# Fitting a minibinder to a Campylobacter cell division protein

Let's begin with the surface our binder covers. It is a largely helical patch on a cell division protein from Campylobacter, where a strip of hydrophobic side chains runs between acidic residues and out toward a loop.

Here is the target: MKEEEVSVEELSYELSMVLEAMFYYAGVKKDKLEEAANLYVECIDDALENSDASGSDEVIEIVEYMKKHHPKLFK

And here is our starting minibinder, 86 residues long: NNLEIVRVRVRLELKGSTGPFTDDEQRQVRSLLEALGVDVKEVRFEGNVVEIVFEASKYVAFISVILLKRLVREMRIARKRAAAAQ

Here is the predicted structure of the unmutated complex.
Amino acid sequence: MKEEEVSVEELSYELSMVLEAMFYYAGVKKDKLEEAANLYVECIDDALENSDASGSDEVIEIVEYMKKHHPKLFK
Amino acid sequence: NNLEIVRVRVRLELKGSTGPFTDDEQRQVRSLLEALGVDVKEVRFEGNVVEIVFEASKYVAFISVILLKRLVREMRIARKRAAAAQ
């Protein structure tokens, strides 16, 4: 009998909330946090097209791409 | 947070690489989908592209797409490093 484990649903929710908070501190307008999250996913491929960044540098590069190409989301 | 199920179609491409997804790379994609536990409707490999359709809650779907894109990008980087090591 397999015991209960930490669910993918719970981890996904937590990671999503942390990502939105990160956008907030990166300067995204508070009423645009969900839009920024969706745009982040859409930007991954273009932002990293010629980059070998890994780990947190990957995320940093995507957010910098968003600032440059979608400045209206930011304060 | 009890959320509705959404259906997601995602297209992943091994950019900068001319070879198709290898059997090992295909296994890695399928293994990630299995580990995420999403309801996979379609996985179609055609050359250097894979199209995936799955259903999951909003948050699981969001994170799943991020992880799938990262996995495929890591494959591109790994291929690049292997070529440079020759």
């Amino acid at each position: 009998m397999k015991e209960e484990e930490v669910s993918v649903e719970e981890l996904s929710y937590e990671l999503s909330m942390v990502l939105e908070a990160m956008f907030y501190y990166a300067g995204v307008k508070k009423d645009k946090l969900e839009e920024a999250a969706n745009l982040y996913v859409e930007c991954i491929d273009d932002a990293l097209e010629n980059s070998d960044a890994s780990g947190s540098d990957e995320v940093i590069e995507i957010v910098e791409y968003m600032k440059k190409h979608h400045p209206k989301l930011f304060k | 947070n009890n959320l509705e199920i959404v259906r997601v179609r995602v297209r992943l491409e091994l950019k900068g690489s001319t070879g198709p997804f290898t059997d090992d790379e295909q296994r890695q994609v399928r293994s990630l989908l299995e580990a995420l536990g999403v309801d996979v409707k379609e996985v179609r490999f055609e050359g250097n592209v894979v199209e995936i359709v799955f259903e999951a809650s909003k948050y699981v779907a969001f994170i799943s797409v991020i992880l799938l894109k990262r996995l495929v990008r890591e494959m591109r980087i790994a291929r690049k490093r292997a070529a440079a090591a020759q």

The binder lays its second helix along this patch. Its F62, I63, V65 and I66 cover target L15, L19, A37, Y40 and V41, while its lysines and arginines pair with target E34, D45, D52 and E58.

All the structures and binding effects we will meet are computed, and none is measured. We compare each mutant with the parent, meaning the best design so far, and substitutions are always in the binder.

## 1. Positions 59, 62 and 76

We start with Y to M at position 59, F to Y at position 62 and R to H at position 76. In the parent, Y59 lies across target S12, Y13, S16 and M17, F62 covers target L19, A37 and V41, and R76 holds the target loop at S51 and D52.

Predicted affinity is lower. Y62 adds a hydrogen bond to the backbone of target A37, but M59 misses target M17, and both H76 and neighbouring I77 leave the loop. Those losses may outweigh the gain.

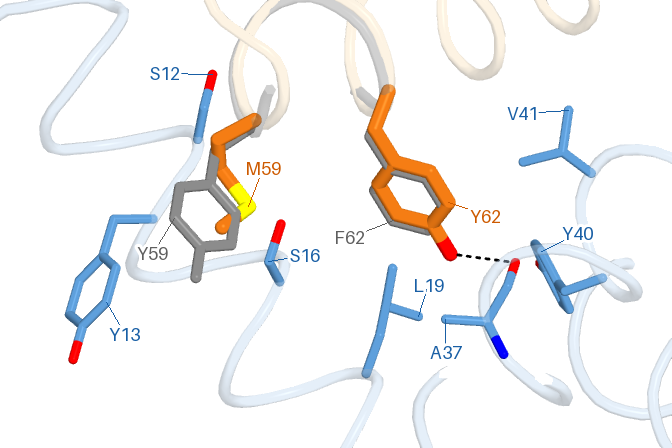
F to Y at position 62 and Y to M at position 59, with old side chains gray, new ones orange, and target residues including Y13, L19 and A37 blue. In every panel, a dashed line is a polar contact in that particular model; the text counts only contacts that most of the models share.

## 2. Position 59

Now take Y to R at position 59 alone, replacing the ring that spans target S12, Y13, S16 and M17.

The mutant has lower predicted affinity. R59 keeps only target Y13, and binder K58 loses its salt bridge to target E34. A flexible, charged chain seems a poor stand-in for that broad ring.

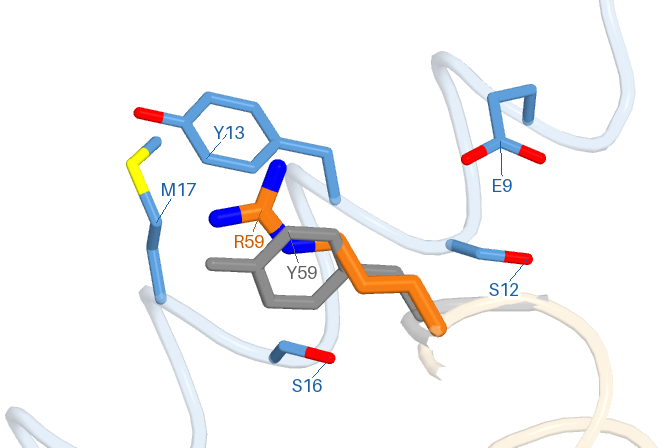
Y to R at position 59, beside target S12, Y13, S16 and M17.

## 3. Positions 60, 69 and 76

This mutant combines V to Y at position 60, K to F at position 69 and R to K at position 76. V60 touches target V8 and E9, K69 rests on target I44 and pairs with D45, and R76 holds target S51 and D52.

Predicted affinity is far lower. Y60 shifts to target V8 and S12, F69 packs but cannot form a salt bridge, and K76 releases the loop. Binder S57, I66 and I77 also lose contacts, though binder K15 gains target D46. The lost charge pairs plausibly matter, but we cannot separate the substitutions.

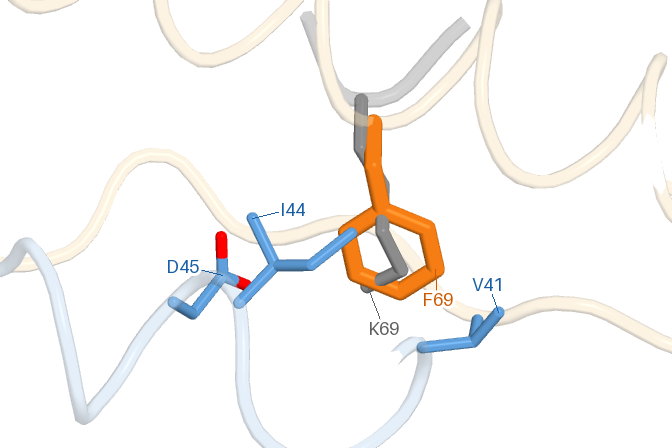
K to F at position 69, beside target V41, I44 and D45.

## 4. Position 23

Next is D to E at position 23, in the binder's first helix, where D23 has no lasting contact with the target.

Predicted affinity is essentially unchanged, and we keep the parent. E23 also stays clear of the target and carries the same charge, which probably explains why.

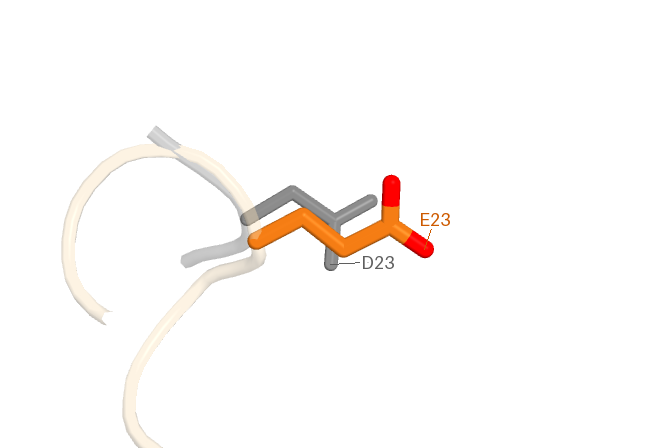
D to E at position 23, with no target residue close enough to draw.

## 5. Positions 18, 62 and 80

Consider T to P at position 18, F to M at position 62 and K to R at position 80. T18 sits in a loop off the interface, F62 covers target L19, A37 and V41, and K80 pairs with target D52.

Predicted affinity is higher, so all three pass into the new parent. P18 stays off the target, R80 keeps the salt bridge, and M62 adds target S16. Binder I66 now reaches target I44, and binder K69 hydrogen-bonds to the backbone of target V41, although binder R76 loses its bond to target S51. Flexible methionine may let the helix settle, but its share is not isolated.

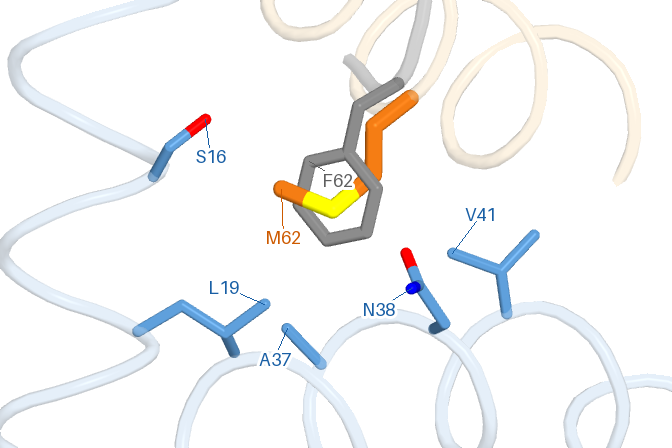
F to M at position 62, among target S16, L19, A37 and V41.

## 6. Positions 59, 60 and 63

Here we have Y to W at position 59, V to I at position 60 and I to M at position 63. The old residues line the target helix from V8 to M17, with I63 against target S12 and L15.

The result is a much lower predicted affinity. I60 and M63 keep the same partners, but W59 loses target Y13 and M17, and binder M62 loses target L19. The new shapes may fit this helix less closely.

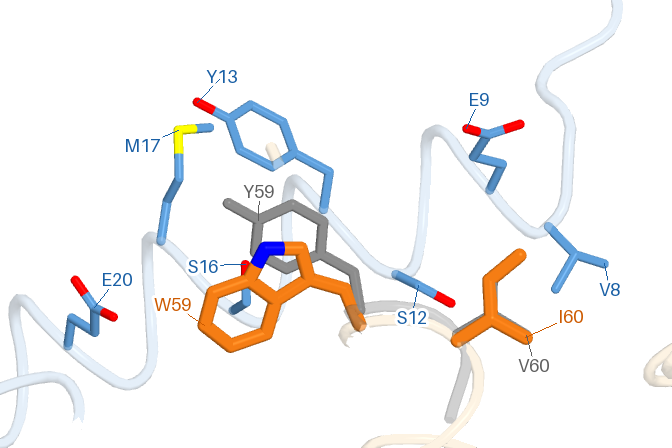
Y to W at position 59 and V to I at position 60, along target V8, E9, S12, Y13 and S16.

## 7. Positions 62, 69 and 76

Now come M to V at position 62, K to L at position 69 and R to N at position 76. M62 spans target S16, L19, A37 and V41, K69 engages target V41, I44 and D45, and R76 only grazes target L48 and E49.

Predicted affinity falls far below the parent's. The binder cannot be placed reliably, so we have no new contacts to read. Shortening residue 62 and removing the charge at 69 are possible causes.

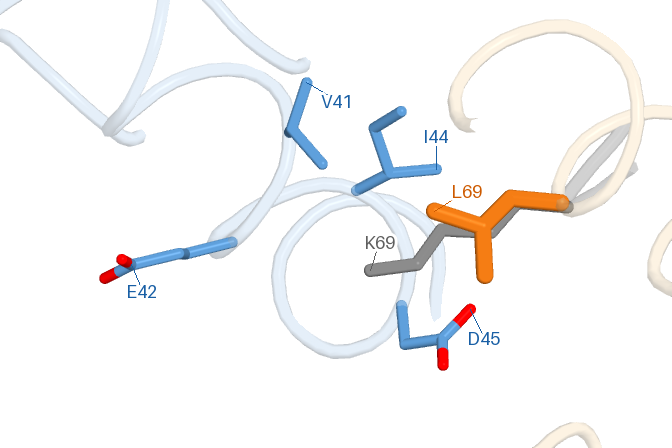
K to L at position 69, with target V41, I44 and D45.

## 8. Position 69

What about K to T at position 69 alone? The lysine bonds to the backbone of target V41, lies against I44 and forms a salt bridge with D45.

Predicted affinity is much lower. T69 retains only target I44, suggesting that this site needs both reach and positive charge.

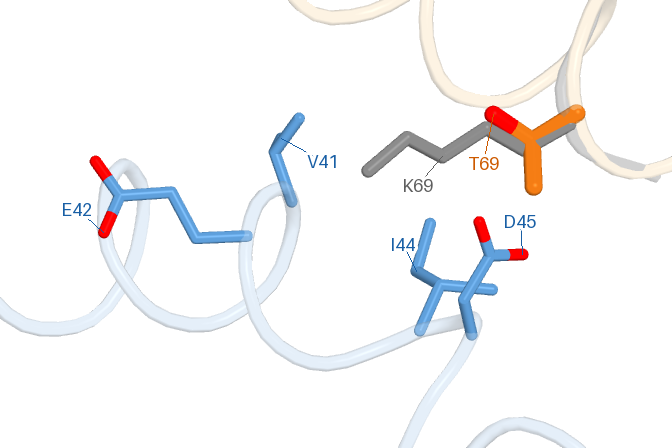
K to T at position 69, facing target V41, I44 and D45.

## 9. Positions 3, 70 and 80

This mutant carries L to H at position 3, R to Y at position 70 and R to N at position 80. L3 has no stable target partner, while R70 and R80 pair with target E58 and D52, respectively.

Predicted affinity comes out lower. H3 brushes target E9, and Y70 hydrogen-bonds to target Y40 and leans on I44, but both salt bridges disappear. New contacts elsewhere, including binder K15 with target E49, apparently do not compensate.

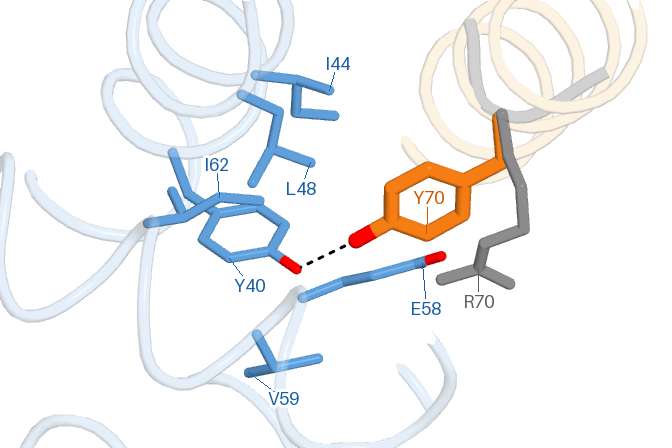
R to Y at position 70, near target Y40, I44 and E58.

## 10. Positions 59, 62 and 66

Take Y to L at position 59, M to W at position 62 and I to M at position 66. Y59 covers target S12, Y13, S16 and M17, M62 sits between target L19 and A37, and I66 touches target Y40, V41 and I44.

We get a far lower predicted affinity. W62 keeps its packing partners and bonds to the backbone of target A37, but L59 loses target S16 and M17, and M66 loses target V41. Thinner packing on either side of residue 62 may be responsible.

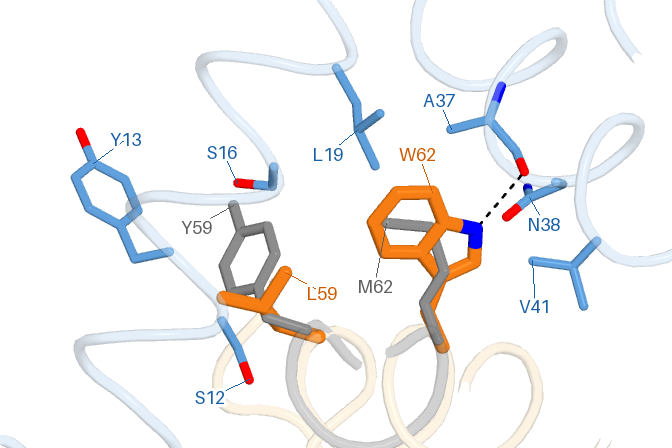
M to W at position 62 and Y to L at position 59, with target Y13, S16, L19 and A37.

## 11. Position 62

Next comes M to R at position 62, where methionine contacts target S16 and the hydrophobic L19, A37 and V41.

This gives a higher predicted affinity, and the mutant becomes the parent. R62 trades the hydrophobic contacts for hydrogen bonds to target S16 and N38 and a salt bridge to E20. The likely lesson is that a greasy site can have polar neighbours that a long, charged side chain can reach.

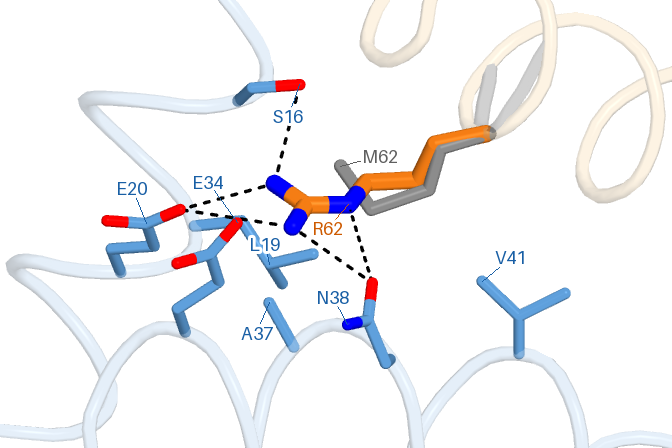
M to R at position 62, among target S16, L19, E20 and N38.

## 12. Positions 14, 62 and 80

Now we have L to V at position 14, R to F at position 62 and R to K at position 80. L14 is off the interface, R62 bonds to target S16, E20 and N38, and R80 pairs with target D52.

Predicted affinity is lower by a wide margin. V14 remains off the target and K80 keeps its salt bridge. F62 returns to target L19, A37 and V41 without the polar bonds, making it our main suspect.

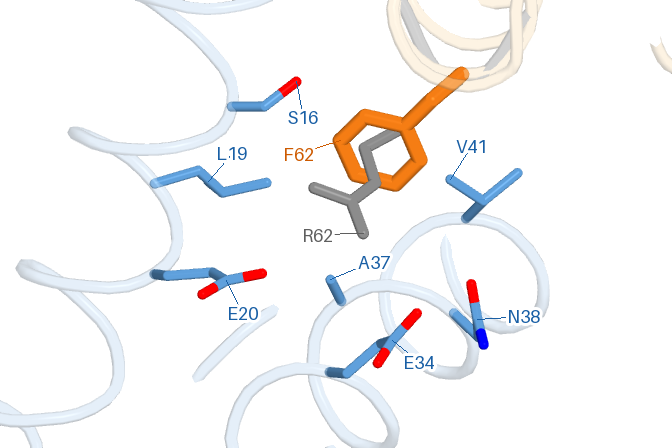
R to F at position 62, with target L19, E20, A37 and N38.

## 13. Position 59

Consider Y to E at position 59. In this parent, the tyrosine rests on target S12, Y13 and S16.

The mutant's predicted affinity is far lower. E59 touches the same residues but brings negative charge close to target E9, and binder R62 loses its salt bridge to target E20. Repulsion and the disturbed neighbour probably both contribute.

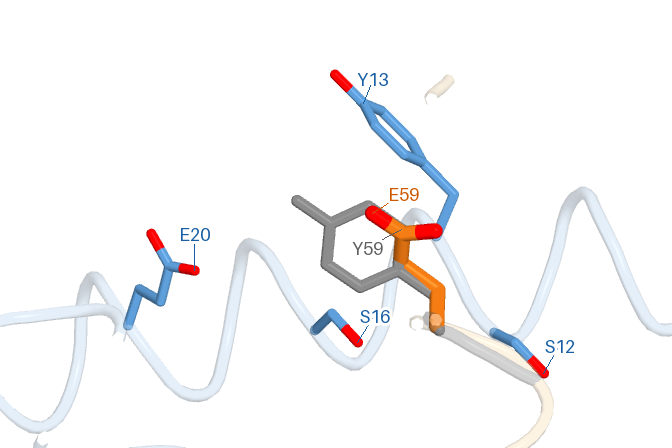
Y to E at position 59, beside target S12, Y13, S16 and E20.

## 14. Positions 58, 59 and 80

This mutant brings K to H at position 58, Y to L at position 59 and R to I at position 80. K58 and R80 pair with target E34 and D52, and Y59 covers target S12, Y13 and S16.

Predicted affinity ends up much lower. H58 finds a hydrogen bond to target N38, but both salt bridges go and L59 misses target S16. Extra backbone bonds from binder R73 and R76 seem insufficient to offset that.

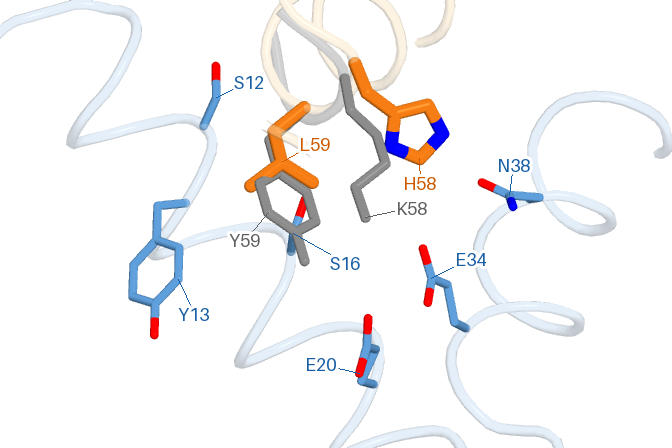
Y to L at position 59 and K to H at position 58, near target Y13, S16, E34 and N38.

## 15. Positions 59, 60 and 76

Here are Y to F at position 59, V to Y at position 60 and R to W at position 76. Y59 touches target S12, Y13 and S16, V60 meets target V8 and E9, and R76 skims the target loop.

Predicted affinity is lower. F59 exchanges target S12 for M17, Y60 keeps the same partners, and W76 settles against target N50 and S51. These contacts offer no clear explanation.

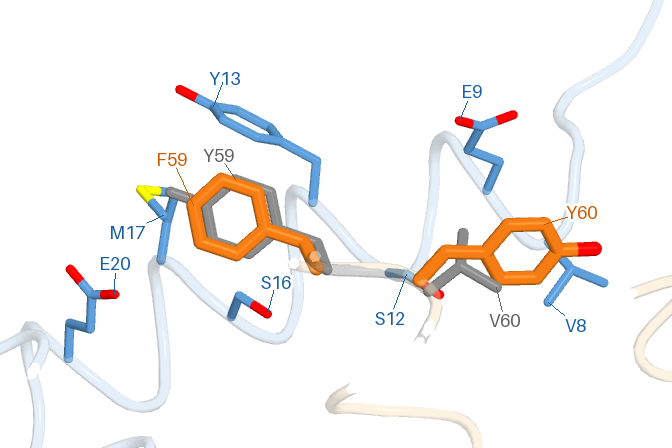
Y to F at position 59 and V to Y at position 60, along target V8, E9, S12, Y13 and M17.

## 16. Position 62

Now take R to F at position 62 by itself, replacing the partner of target S16, E20 and N38.

A far lower predicted affinity follows. F62 covers target L19, A37 and V41, while binder I66 loses target I44 and binder K69 loses its backbone bond to target V41. Mutant 12 shows the same pattern, so this substitution could account for that result too. Residue 62 appears to influence how the helix sits further along.

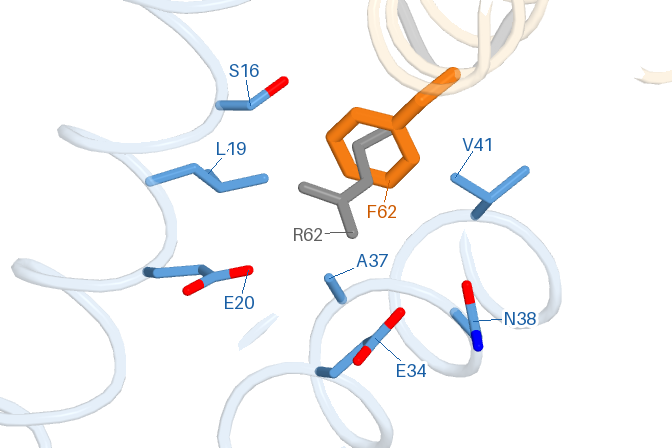
R to F at position 62, among target S16, L19, E20, N38 and V41.

## 17. Positions 3, 63 and 69

We turn to L to V at position 3, I to L at position 63 and K to R at position 69. L3 grazes target E9, I63 touches target S12 and L15, and K69 engages target V41, I44 and D45.

Predicted affinity is lower than the parent's. All three keep their partners, R69 adds a salt bridge to target E42, and binder R62 shifts its packing from target S16 to V41. The contacts leave the drop unexplained.

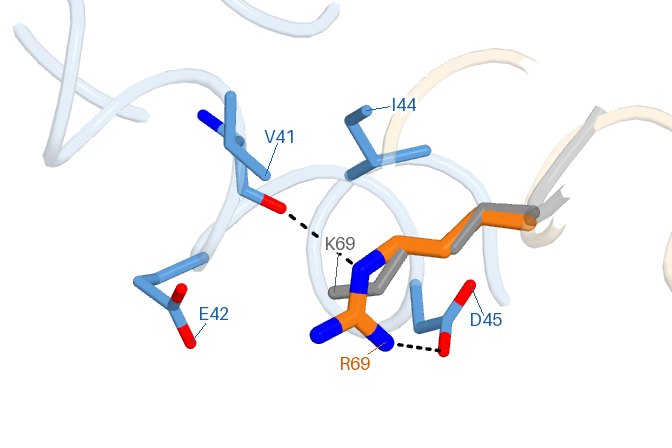
K to R at position 69, facing target V41, E42, I44 and D45.

## 18. Position 2

Consider N to G at position 2, where the asparagine only brushes target E9.

Predicted affinity stays about level, and the parent stands. G2 makes the same glancing contact, so this side chain probably contributes little.

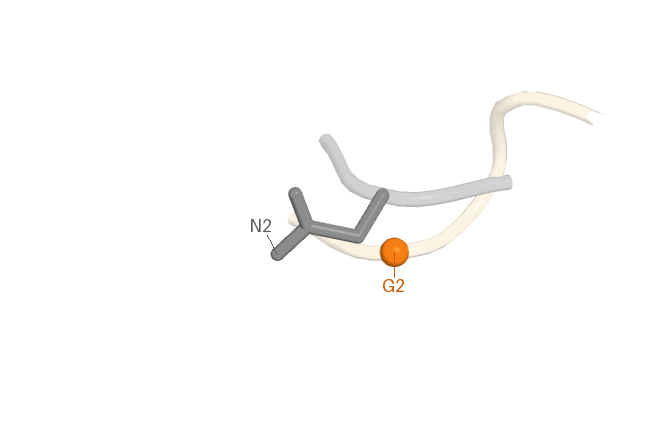
N to G at position 2, with no target residue close enough to draw.

## What this target wants from a binder

Our best design is mutant 11: NNLEIVRVRVRLELKGSPGPFTDDEQRQVRSLLEALGVDVKEVRFEGNVVEIVFEASKYVARISVILLKRLVREMRIARRRAAAAQ

It carries T to P at position 18, F to R at position 62 and K to R at position 80. Its predicted affinity is far higher than the starting design's, and its interface is modelled with confidence.

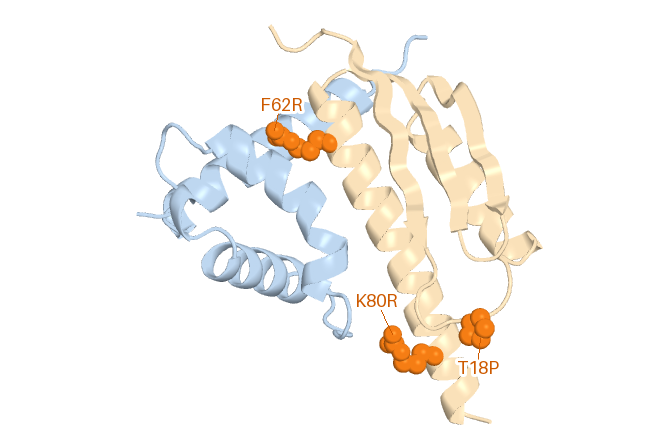
The whole final complex, with the target pale blue, the binder pale orange and side chains that differ from the start as orange spheres.

The predictions favor a helix with a hydrophobic face, here V60, I63, V65 and I66, running from target V8 to I44. At position 59 they favor tyrosine: every mutant replacing it has lower predicted affinity, though only arginine and glutamate are tested alone. At position 62 they prefer arginine, reaching target S16, E20 and N38, over methionine or phenylalanine.

Around that face, they favor long, positive side chains matched to the target's acids. The clearest case is binder K69 with target D45. Support for K58 with target E34, R70 with target E58 and R80 with target D52 comes only from combined substitutions, and binder R73, which bonds to target S51, A53 and E58, is never varied.

What they disfavor is negative charge at position 59, a short neutral residue at 69, and combinations that give up salt bridges or add bulk at 59 and 60. The small changes at positions 2 and 23 leave predicted affinity about where it is.